# A Minibinder Against a Tautomerase Family Protein, Change by Change

The target is a tautomerase family protein from Marinobacter.

Target sequence: MNTAPQVYVHGLVREGRSTEVKQALMSQMLEEIARIAGITAEDVWIYLQDIPATQMIEFGRFLPTPGKEAEWEKGMTPEKRSRLPKY

Starting binder, the first template: QKKYKKLRKLLKKLSKHDRMIFNLEMRKNGKVAKAPIVLRGGDEDAAETLSALMEEAIKEMKEALEQ

This is the structural model for those sequences.
């Protein structure tokens, strides 16, 4: 029967990204996974799930809603700001 | 090749708070292997980074399934 591997992807992204960006990402992942694993695209499953920023915590704080990132960073103490990733 | 250019431009508009988490699973012959990938917004090489991370993850999963 079929002995080829199957690959599944469960993706989590902060809500608010455009369909265009998400679909471009999924298409790239599909192509790369099929090529690297040596399988057909039919053996790859990809699911992306949006998560509201109010349901995500990073650095001990809920994430900013889209567009509020700079204000979120300014609300941190200088010591905590030095621990933020460069980007 | 053209997809990577478009995807790169789109990903450059993301903030560092647009971290994307991908949990990959490879299944073969009743065995399962898992590998997580994290892709960060704001990285101008994000498309190339994603490709490299998937290559590493798939290699690791294949090795795990051979045990």
């Amino acid at each position: 029967m079929n002995t080829a591997p199957q690959v599944y992807v469960h993706g989590l992204v902060r809500e608010g990204r455009s369909t265009e960006v998400k679909q471009a990402l999924m298409s790239q992942m599909l192509e790369e996974i099929a090529r690297i694993a040596g399988i057909t695209a039919e053996d790859v499953w990809i699911y992306l799930q949006d998560i509201p920023a109010t349901q995500m915590i990073e650095f001990g704080r809920f994430l900013p809603t889209p567009g509020k990132e700079a204000e979120w960073e300014k609300g941190m103490t200088p010591e905590k700001r030095s621990r933020l990733p460069k980007y | 090749q053209k997809k990577y250019k478009k995807l790169r431009k789109l990903l450059k508009k993301l903030s560092k708070h647009d971290r994307m988490i991908f949990n990959l699973e490879m299944r073969k012959n009743g065995k399962v292997a898992k590998a997580p990938i994290v892709l960060r917004g704001g990285d101008e090489d994000a498309a190339e980074t994603l490709s490299a991370l998937m290559e590493e993850a798939i290699k690791e999963m294949k090795e795990a399934l051979e045990q």

Every structure and every verdict on binding below is a computational prediction; nothing here was measured in the laboratory.

## p.Met26Thr/Arg27Ile

The first candidate altered two neighbors on the binder's first strand. In the template, Met26 lay against Pro5 and Val7 of the target, while Arg27 paired backbone to backbone with the target's Gln6 and rested on its Tyr8. What p.Met26Thr/Arg27Ile did to predicted binding was weaken it, and by a large margin, so the template stayed as it was. The Thr26 side chain hydrogen-bonded to the backbone of target Gln6, but Ile27 kept no lasting contact, and the binder shifted in its modelled position. Binder Lys28 also came away from Pro5, and Ser51 lost its hydrogen bond to Glu32. Losing Met26's greasy surface and Arg27's strand pairing probably both mattered, though the pair cannot be separated.

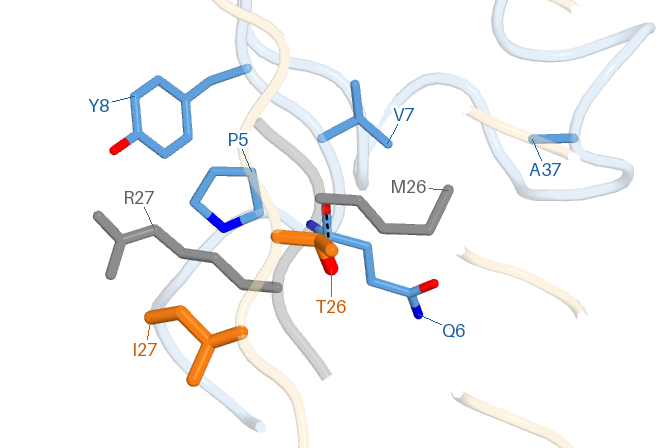
Close-up of p.Met26Thr/Arg27Ile, with the old side chains in gray, the new ones in orange and target residues Pro5, Gln6, Val7, Tyr8 and Ala37 in blue. Dashes in these pictures mark polar contacts in a single prediction; the text counts only contacts that most of the models share.

## p.Arg19Thr

Arg19 sits near the start of the same binder strand, where it formed a salt bridge with the target's Glu58. The p.Arg19Thr variant showed better predicted binding and became the new template. Thr19 kept a link to Glu58, now a hydrogen bond in place of the charged pair. Nearby, binder His17 gained a hydrogen bond to target Glu73 but left Pro64, and Ile21 settled against Leu12. A short, neutral, polar side chain seems to be enough beside Glu58, although the contacts do not fully explain the gain.

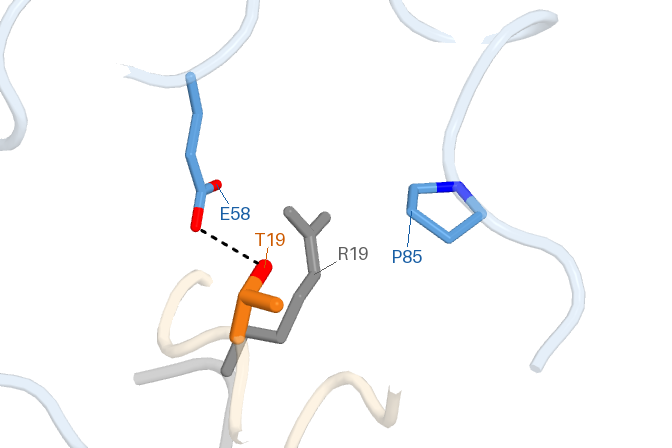
Close-up of p.Arg19Thr with target residues Glu58 and Pro85.

## p.Leu11Ile/Leu53Met

This candidate paired a change on the binder's first helix with one on its second. Leu11 only grazed the target's Leu25, and Leu53 was similarly marginal against Tyr87. With p.Leu11Ile/Leu53Met, the predicted hold of the binder on the target was unchanged, and the template was kept. Ile11 touched Leu25 as lightly as before, while Met53 lay more firmly on Tyr87. Binder Leu14 also picked up contacts with Val21 and Leu25. All of these side chains are hydrophobic and of similar size, which may be why so little changed.

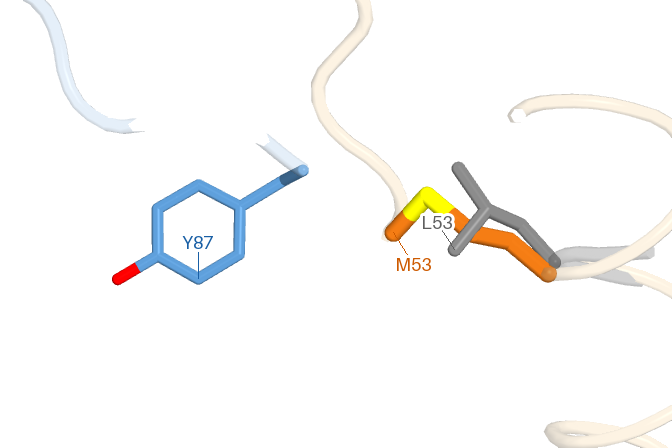
Close-up of p.Leu53Met with target residue Tyr87.

## p.His17Asn

His17 lies in the loop leading into the binder's first strand. In the template it rested on the target's Trp72 and hydrogen-bonded to Glu73. The predicted effect of p.His17Asn was neutral for binding, so the change was not carried forward. Asn17 still touched Trp72 and Glu73, and it hydrogen-bonded to both Glu73 and Arg81. Elsewhere, binder Lys6 lost its contact with Gln28. One polar side chain had replaced another, and the extra hydrogen bond brought no predicted benefit.

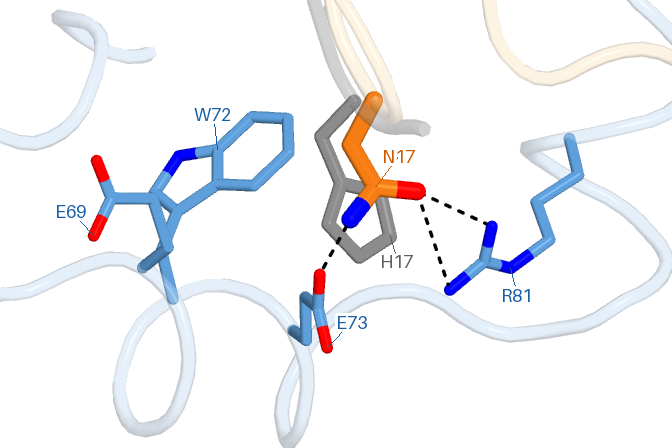
Close-up of p.His17Asn with target residues Glu69, Trp72, Glu73 and Arg81.

## p.Leu11Val

Here Leu11, still only grazing the target's Leu25, was changed by itself. Predicted target affinity for p.Leu11Val was similar to the template's, and the template stood. Val11 made the same faint contact with Leu25. Binder Leu14 gained contacts with Val21 and Leu25, while His17 lost its contact with Trp72. Trimming an aliphatic side chain that contributes little at the interface would be expected to cost little.

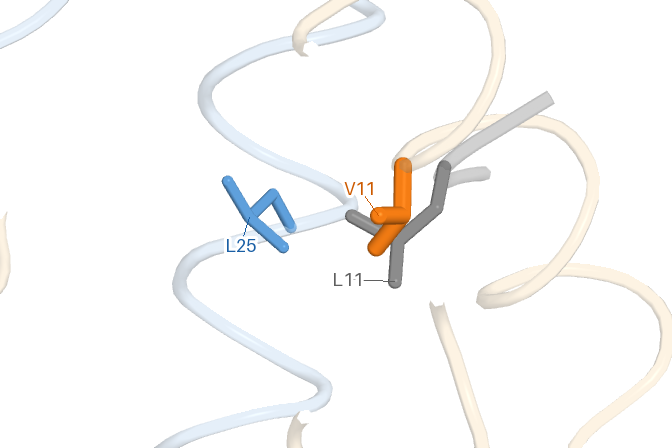
Close-up of p.Leu11Val with target residue Leu25.

## p.Leu10Ile/Leu14Phe

Both positions lie toward the end of the binder's first helix, with residue 14 in the loop just after it. Leu10 sat on the target's Ala24 and Gln28, and Leu14 on Arg17. By prediction, the p.Leu10Ile/Leu14Phe binder bound more strongly than the template, and it took over that role. Ile10 kept its neighbors and added Leu25. Phe14 reached Val13, Arg17, Val21 and Leu25, a much wider footprint than leucine had. The larger aromatic surface against these mostly hydrophobic residues is a likely contributor, but the two changes were made together and the credit cannot be divided.

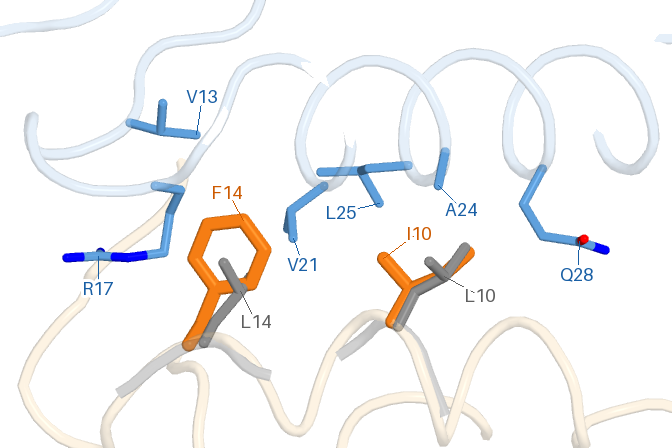
Close-up of p.Leu10Ile/Leu14Phe with target residues Val13, Arg17, Val21, Ala24, Leu25 and Gln28.

## p.Asn29Gln/Thr49Asn

Asn29, in the loop after the binder's first strand, brushed the target's Asn2 and Thr3. Thr49, on the second helix, lay against Tyr87. What p.Asn29Gln/Thr49Asn did to predicted binding was leave it as it was, and the template did not change. Gln29 still brushed Thr3, but Asn49 had no lasting contact with the target, and binder Arg40 lost a salt bridge with Glu58. The unchanged prediction suggests that none of these edge contacts carried much weight.

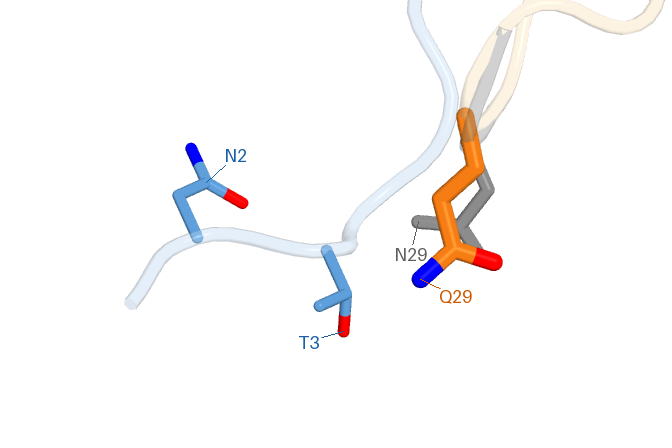
Close-up of p.Asn29Gln with target residues Asn2 and Thr3.

## p.His17Arg

Position 17 of the binder came up again. In the current template, His17 rested on the target's Pro64, Glu69 and Trp72. The p.His17Arg variant showed unchanged predicted binding and was not adopted. Arg17 formed a salt bridge with target Glu73 and stayed on Trp72, but it let go of Pro64 and Glu69. It also brought its positive charge close to the target's Arg81. Attraction to Glu73 may have been offset by that repulsion and by the lost contacts.

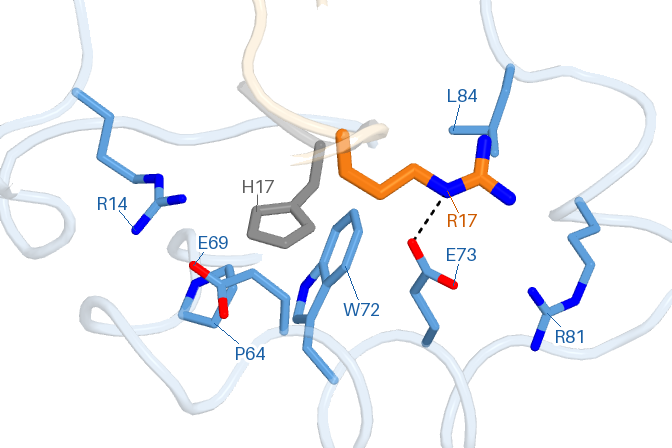
Close-up of p.His17Arg with target residues Arg14, Pro64, Glu69, Trp72, Glu73, Arg81 and Leu84.

## p.Leu11Tyr

Leu11, with its faint contact to the target's Leu25, was now exchanged for an aromatic residue. With p.Leu11Tyr, the predicted hold of the binder on the target loosened, and the template was retained. Tyr11 had no lasting contact with the target at all. The contacts lost are too slight to account for the result. Since isoleucine and valine had been tolerated here, the greater bulk or the polar hydroxyl of tyrosine may be the problem.

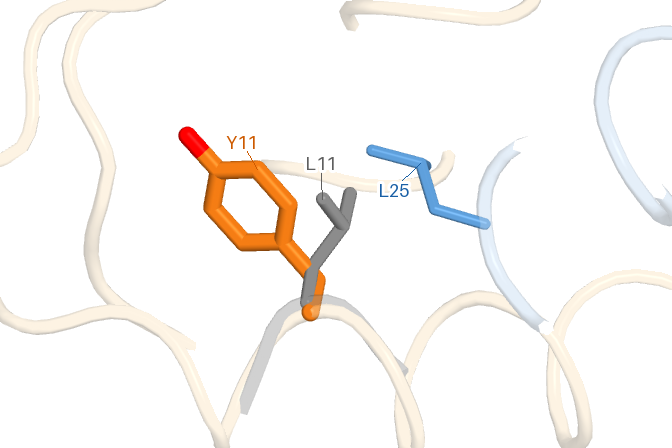
Close-up of p.Leu11Tyr with target residue Leu25.

## p.Leu53Met

This time the second-helix change was made on its own. Leu53 of the binder lay against the target's Tyr87. The predicted effect of p.Leu53Met was neutral for binding, and the template remained in place. Met53 also lay against Tyr87, and the only other difference was a lost hydrogen bond between binder Ser15 and target Arg14. Two hydrophobic side chains of similar size appear interchangeable here.

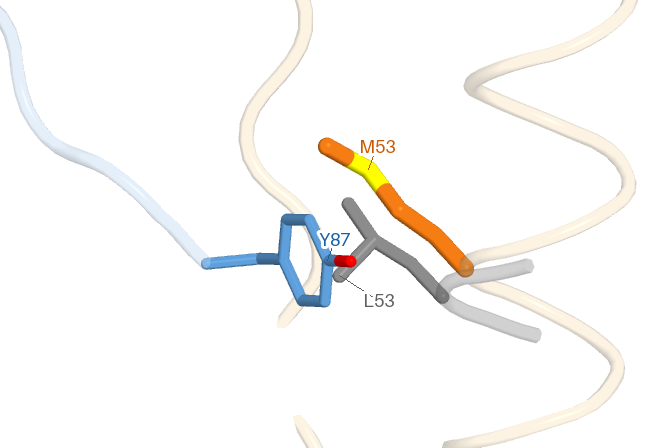
Close-up of p.Leu53Met with target residue Tyr87.

## p.His17Ile

His17, resting on the target's Pro64, Glu69 and Trp72, was next replaced by an aliphatic residue. Predicted target affinity for p.His17Ile was higher than the template's, and the change was carried forward. Ile17 kept all three neighbors and added Arg14 and Glu73, even though the nearby hydrogen bond from binder Ser15 to Arg14 disappeared. A hydrophobic side chain probably suits the surface offered by Pro64 and Trp72 better than the polar or charged ones tried before it.

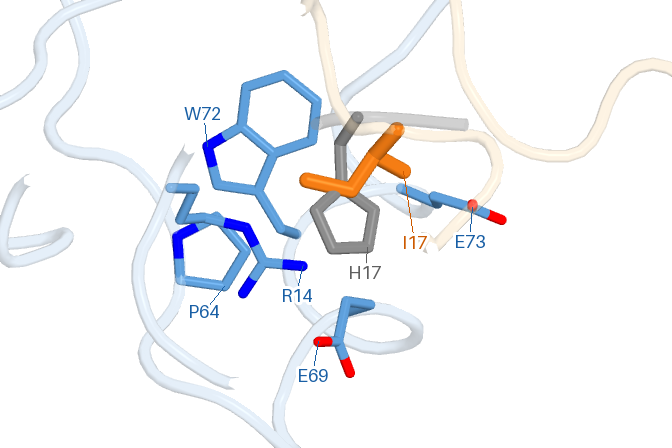
Close-up of p.His17Ile with target residues Arg14, Pro64, Glu69, Trp72 and Glu73.

## p.Leu7Phe

Leu7, on the binder's first helix, made only light contact with the target's Leu25 and Gln28. By prediction, the p.Leu7Phe binder bound as strongly as the template, which was therefore kept. Phe7 had firmer contacts, touching Gln28, Met29 and Glu32. Much of this added surface faced polar or charged neighbors, which may be why it brought no predicted gain.

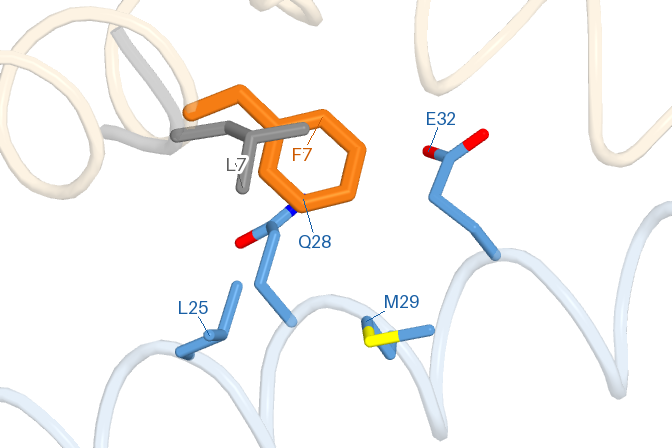
Close-up of p.Leu7Phe with target residues Leu25, Gln28, Met29 and Glu32.

## p.Leu7Ser/Thr19Asp

Leu7 was changed again, together with Thr19, which at this stage lightly touched the target's Leu12, Glu58 and Pro85. What p.Leu7Ser/Thr19Asp did to predicted binding was weaken it, and the template was left alone. Ser7 hydrogen-bonded to target Gln28, whereas Asp19 placed a negative charge beside the negative Glu58. Binder Lys6 and Val38 also lost their contacts with Gln28 and Pro85. Repulsion at Glu58 is a plausible cause, but the loss of a hydrophobic residue at position 7 cannot be ruled out.

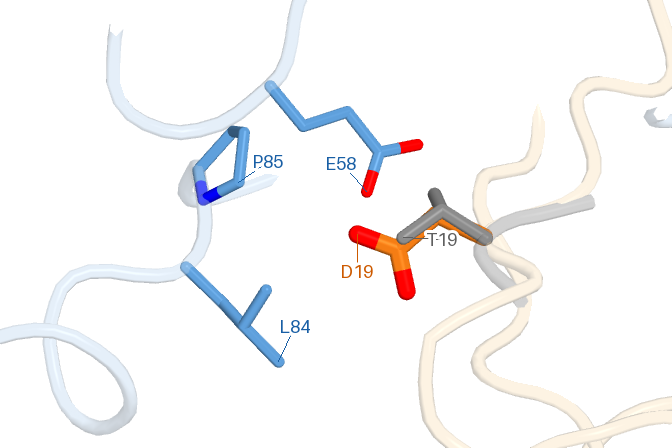
Close-up of p.Thr19Asp with target residues Glu58, Leu84 and Pro85.

## p.Phe22Asn

Phe22 sits mid-strand in the binder, and its ring lay against the target's Val9, Gly11, Leu25 and Met29. The p.Phe22Asn variant showed far poorer predicted binding, and the template was kept. Asn22 touched only Val9. Farther along the strand, binder Met26 and Lys28 came away from Pro5, and Arg27 from Tyr8. A small polar side chain is a poor substitute for a large aromatic one among hydrophobic neighbors.

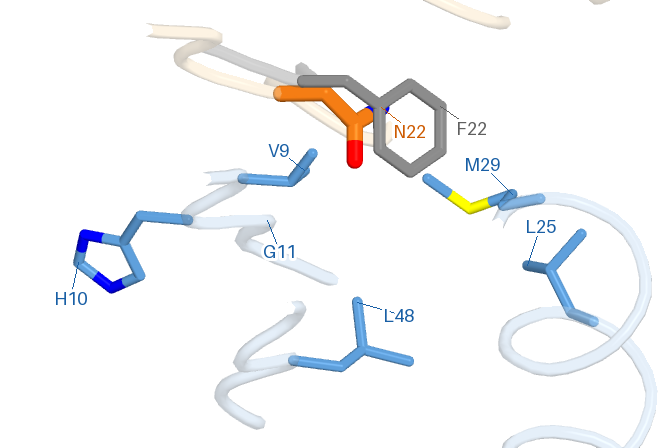
Close-up of p.Phe22Asn with target residues Val9, His10, Gly11, Leu25, Met29 and Leu48.

## p.Lys13Ser

Lys13, near the end of the binder's first helix, lay along the target's Val21. With p.Lys13Ser, the predicted hold of the binder on the target was unchanged, so lysine stayed in the template. Ser13 touched Arg17 instead, and binder Val38 lost its contact with Tyr87. The lysine had no charged partner on the target, which may be why it could be spared.

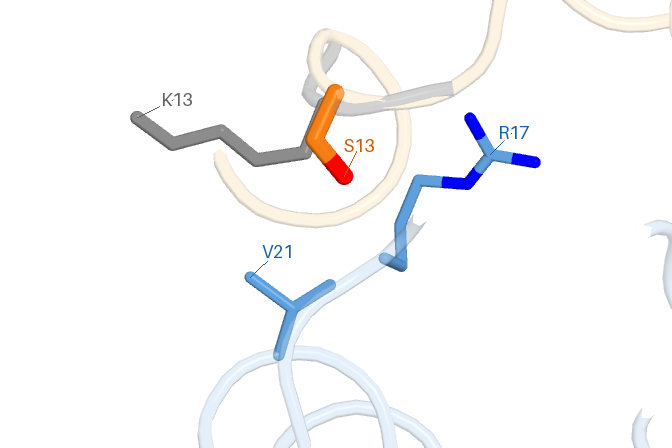
Close-up of p.Lys13Ser with target residues Arg17 and Val21.

## p.Lys28His

Lys28, at the far end of the binder's first strand, rested on the target's Pro5. The predicted effect of p.Lys28His was neutral for binding, and the template stood unchanged. His28 kept Pro5 and added Ala4. The small gain in contact did not translate into a predicted advantage.

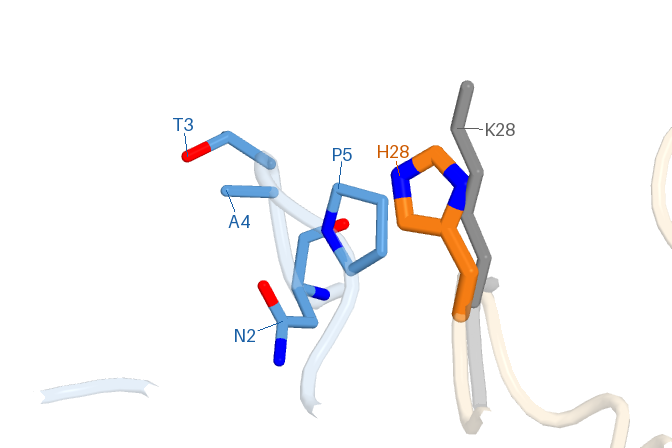
Close-up of p.Lys28His with target residues Asn2, Thr3, Ala4 and Pro5.

## The final design

The best design overall was the template that emerged from p.His17Ile. It carries four changes from the start: p.Leu10Ile, p.Leu14Phe, p.His17Ile and p.Arg19Thr. Its predicted binding is far better than that of the starting binder.

Final sequence: QKKYKKLRKILKKFSKIDTMIFNLEMRKNGKVAKAPIVLRGGDEDAAETLSALMEEAIKEMKEALEQ

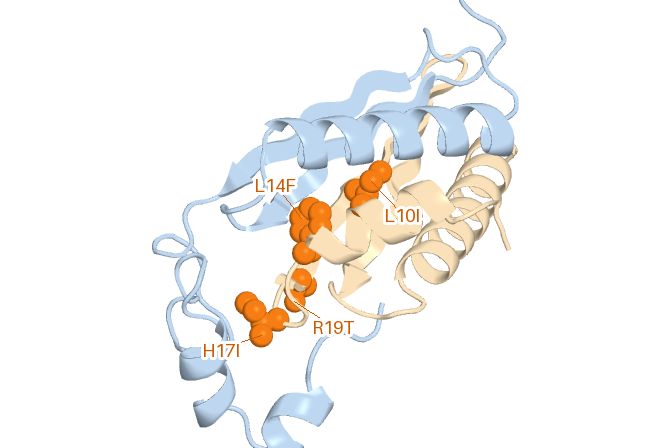
The whole final complex, with the target in pale blue, the binder in pale orange and the side chains that differ from the start as orange spheres.

## What this target wants from a binder

The predictions favor a binder whose first strand pairs with the target's own strand. In the final model, binder residues 21, 23, 25 and 27 pair through their backbones with target Leu12, His10, Tyr8 and Gln6. Between them, position 22 needs a large hydrophobic side chain, and phenylalanine serves well against Val9, Gly11, Leu25 and Met29; asparagine there was very costly. Met26 and Arg27 are best left alone, although they were only tested together.

Around that strand, the predictions favor hydrophobic side chains. Isoleucine at position 17 suits Pro64 and Trp72, where histidine, asparagine and arginine all ranked lower. Isoleucine at 10 and phenylalanine at 14 helped as a pair, covering Ala24, Leu25 and Val13. On the second helix, Met54 and Ile58 lie against target Ile33, and Ile58 also meets Ile36, but neither was varied.

Beside Glu58, position 19 favors a small, neutral, polar residue such as threonine over arginine. Aspartate is best avoided there, with the reservation that it was tried only alongside a change at position 7. Position 11 accepts leucine, isoleucine or valine, but not tyrosine. Positions 13, 28 and 53 tolerated the substitutions tried, as did position 7 with phenylalanine, so they offer freedom more than affinity.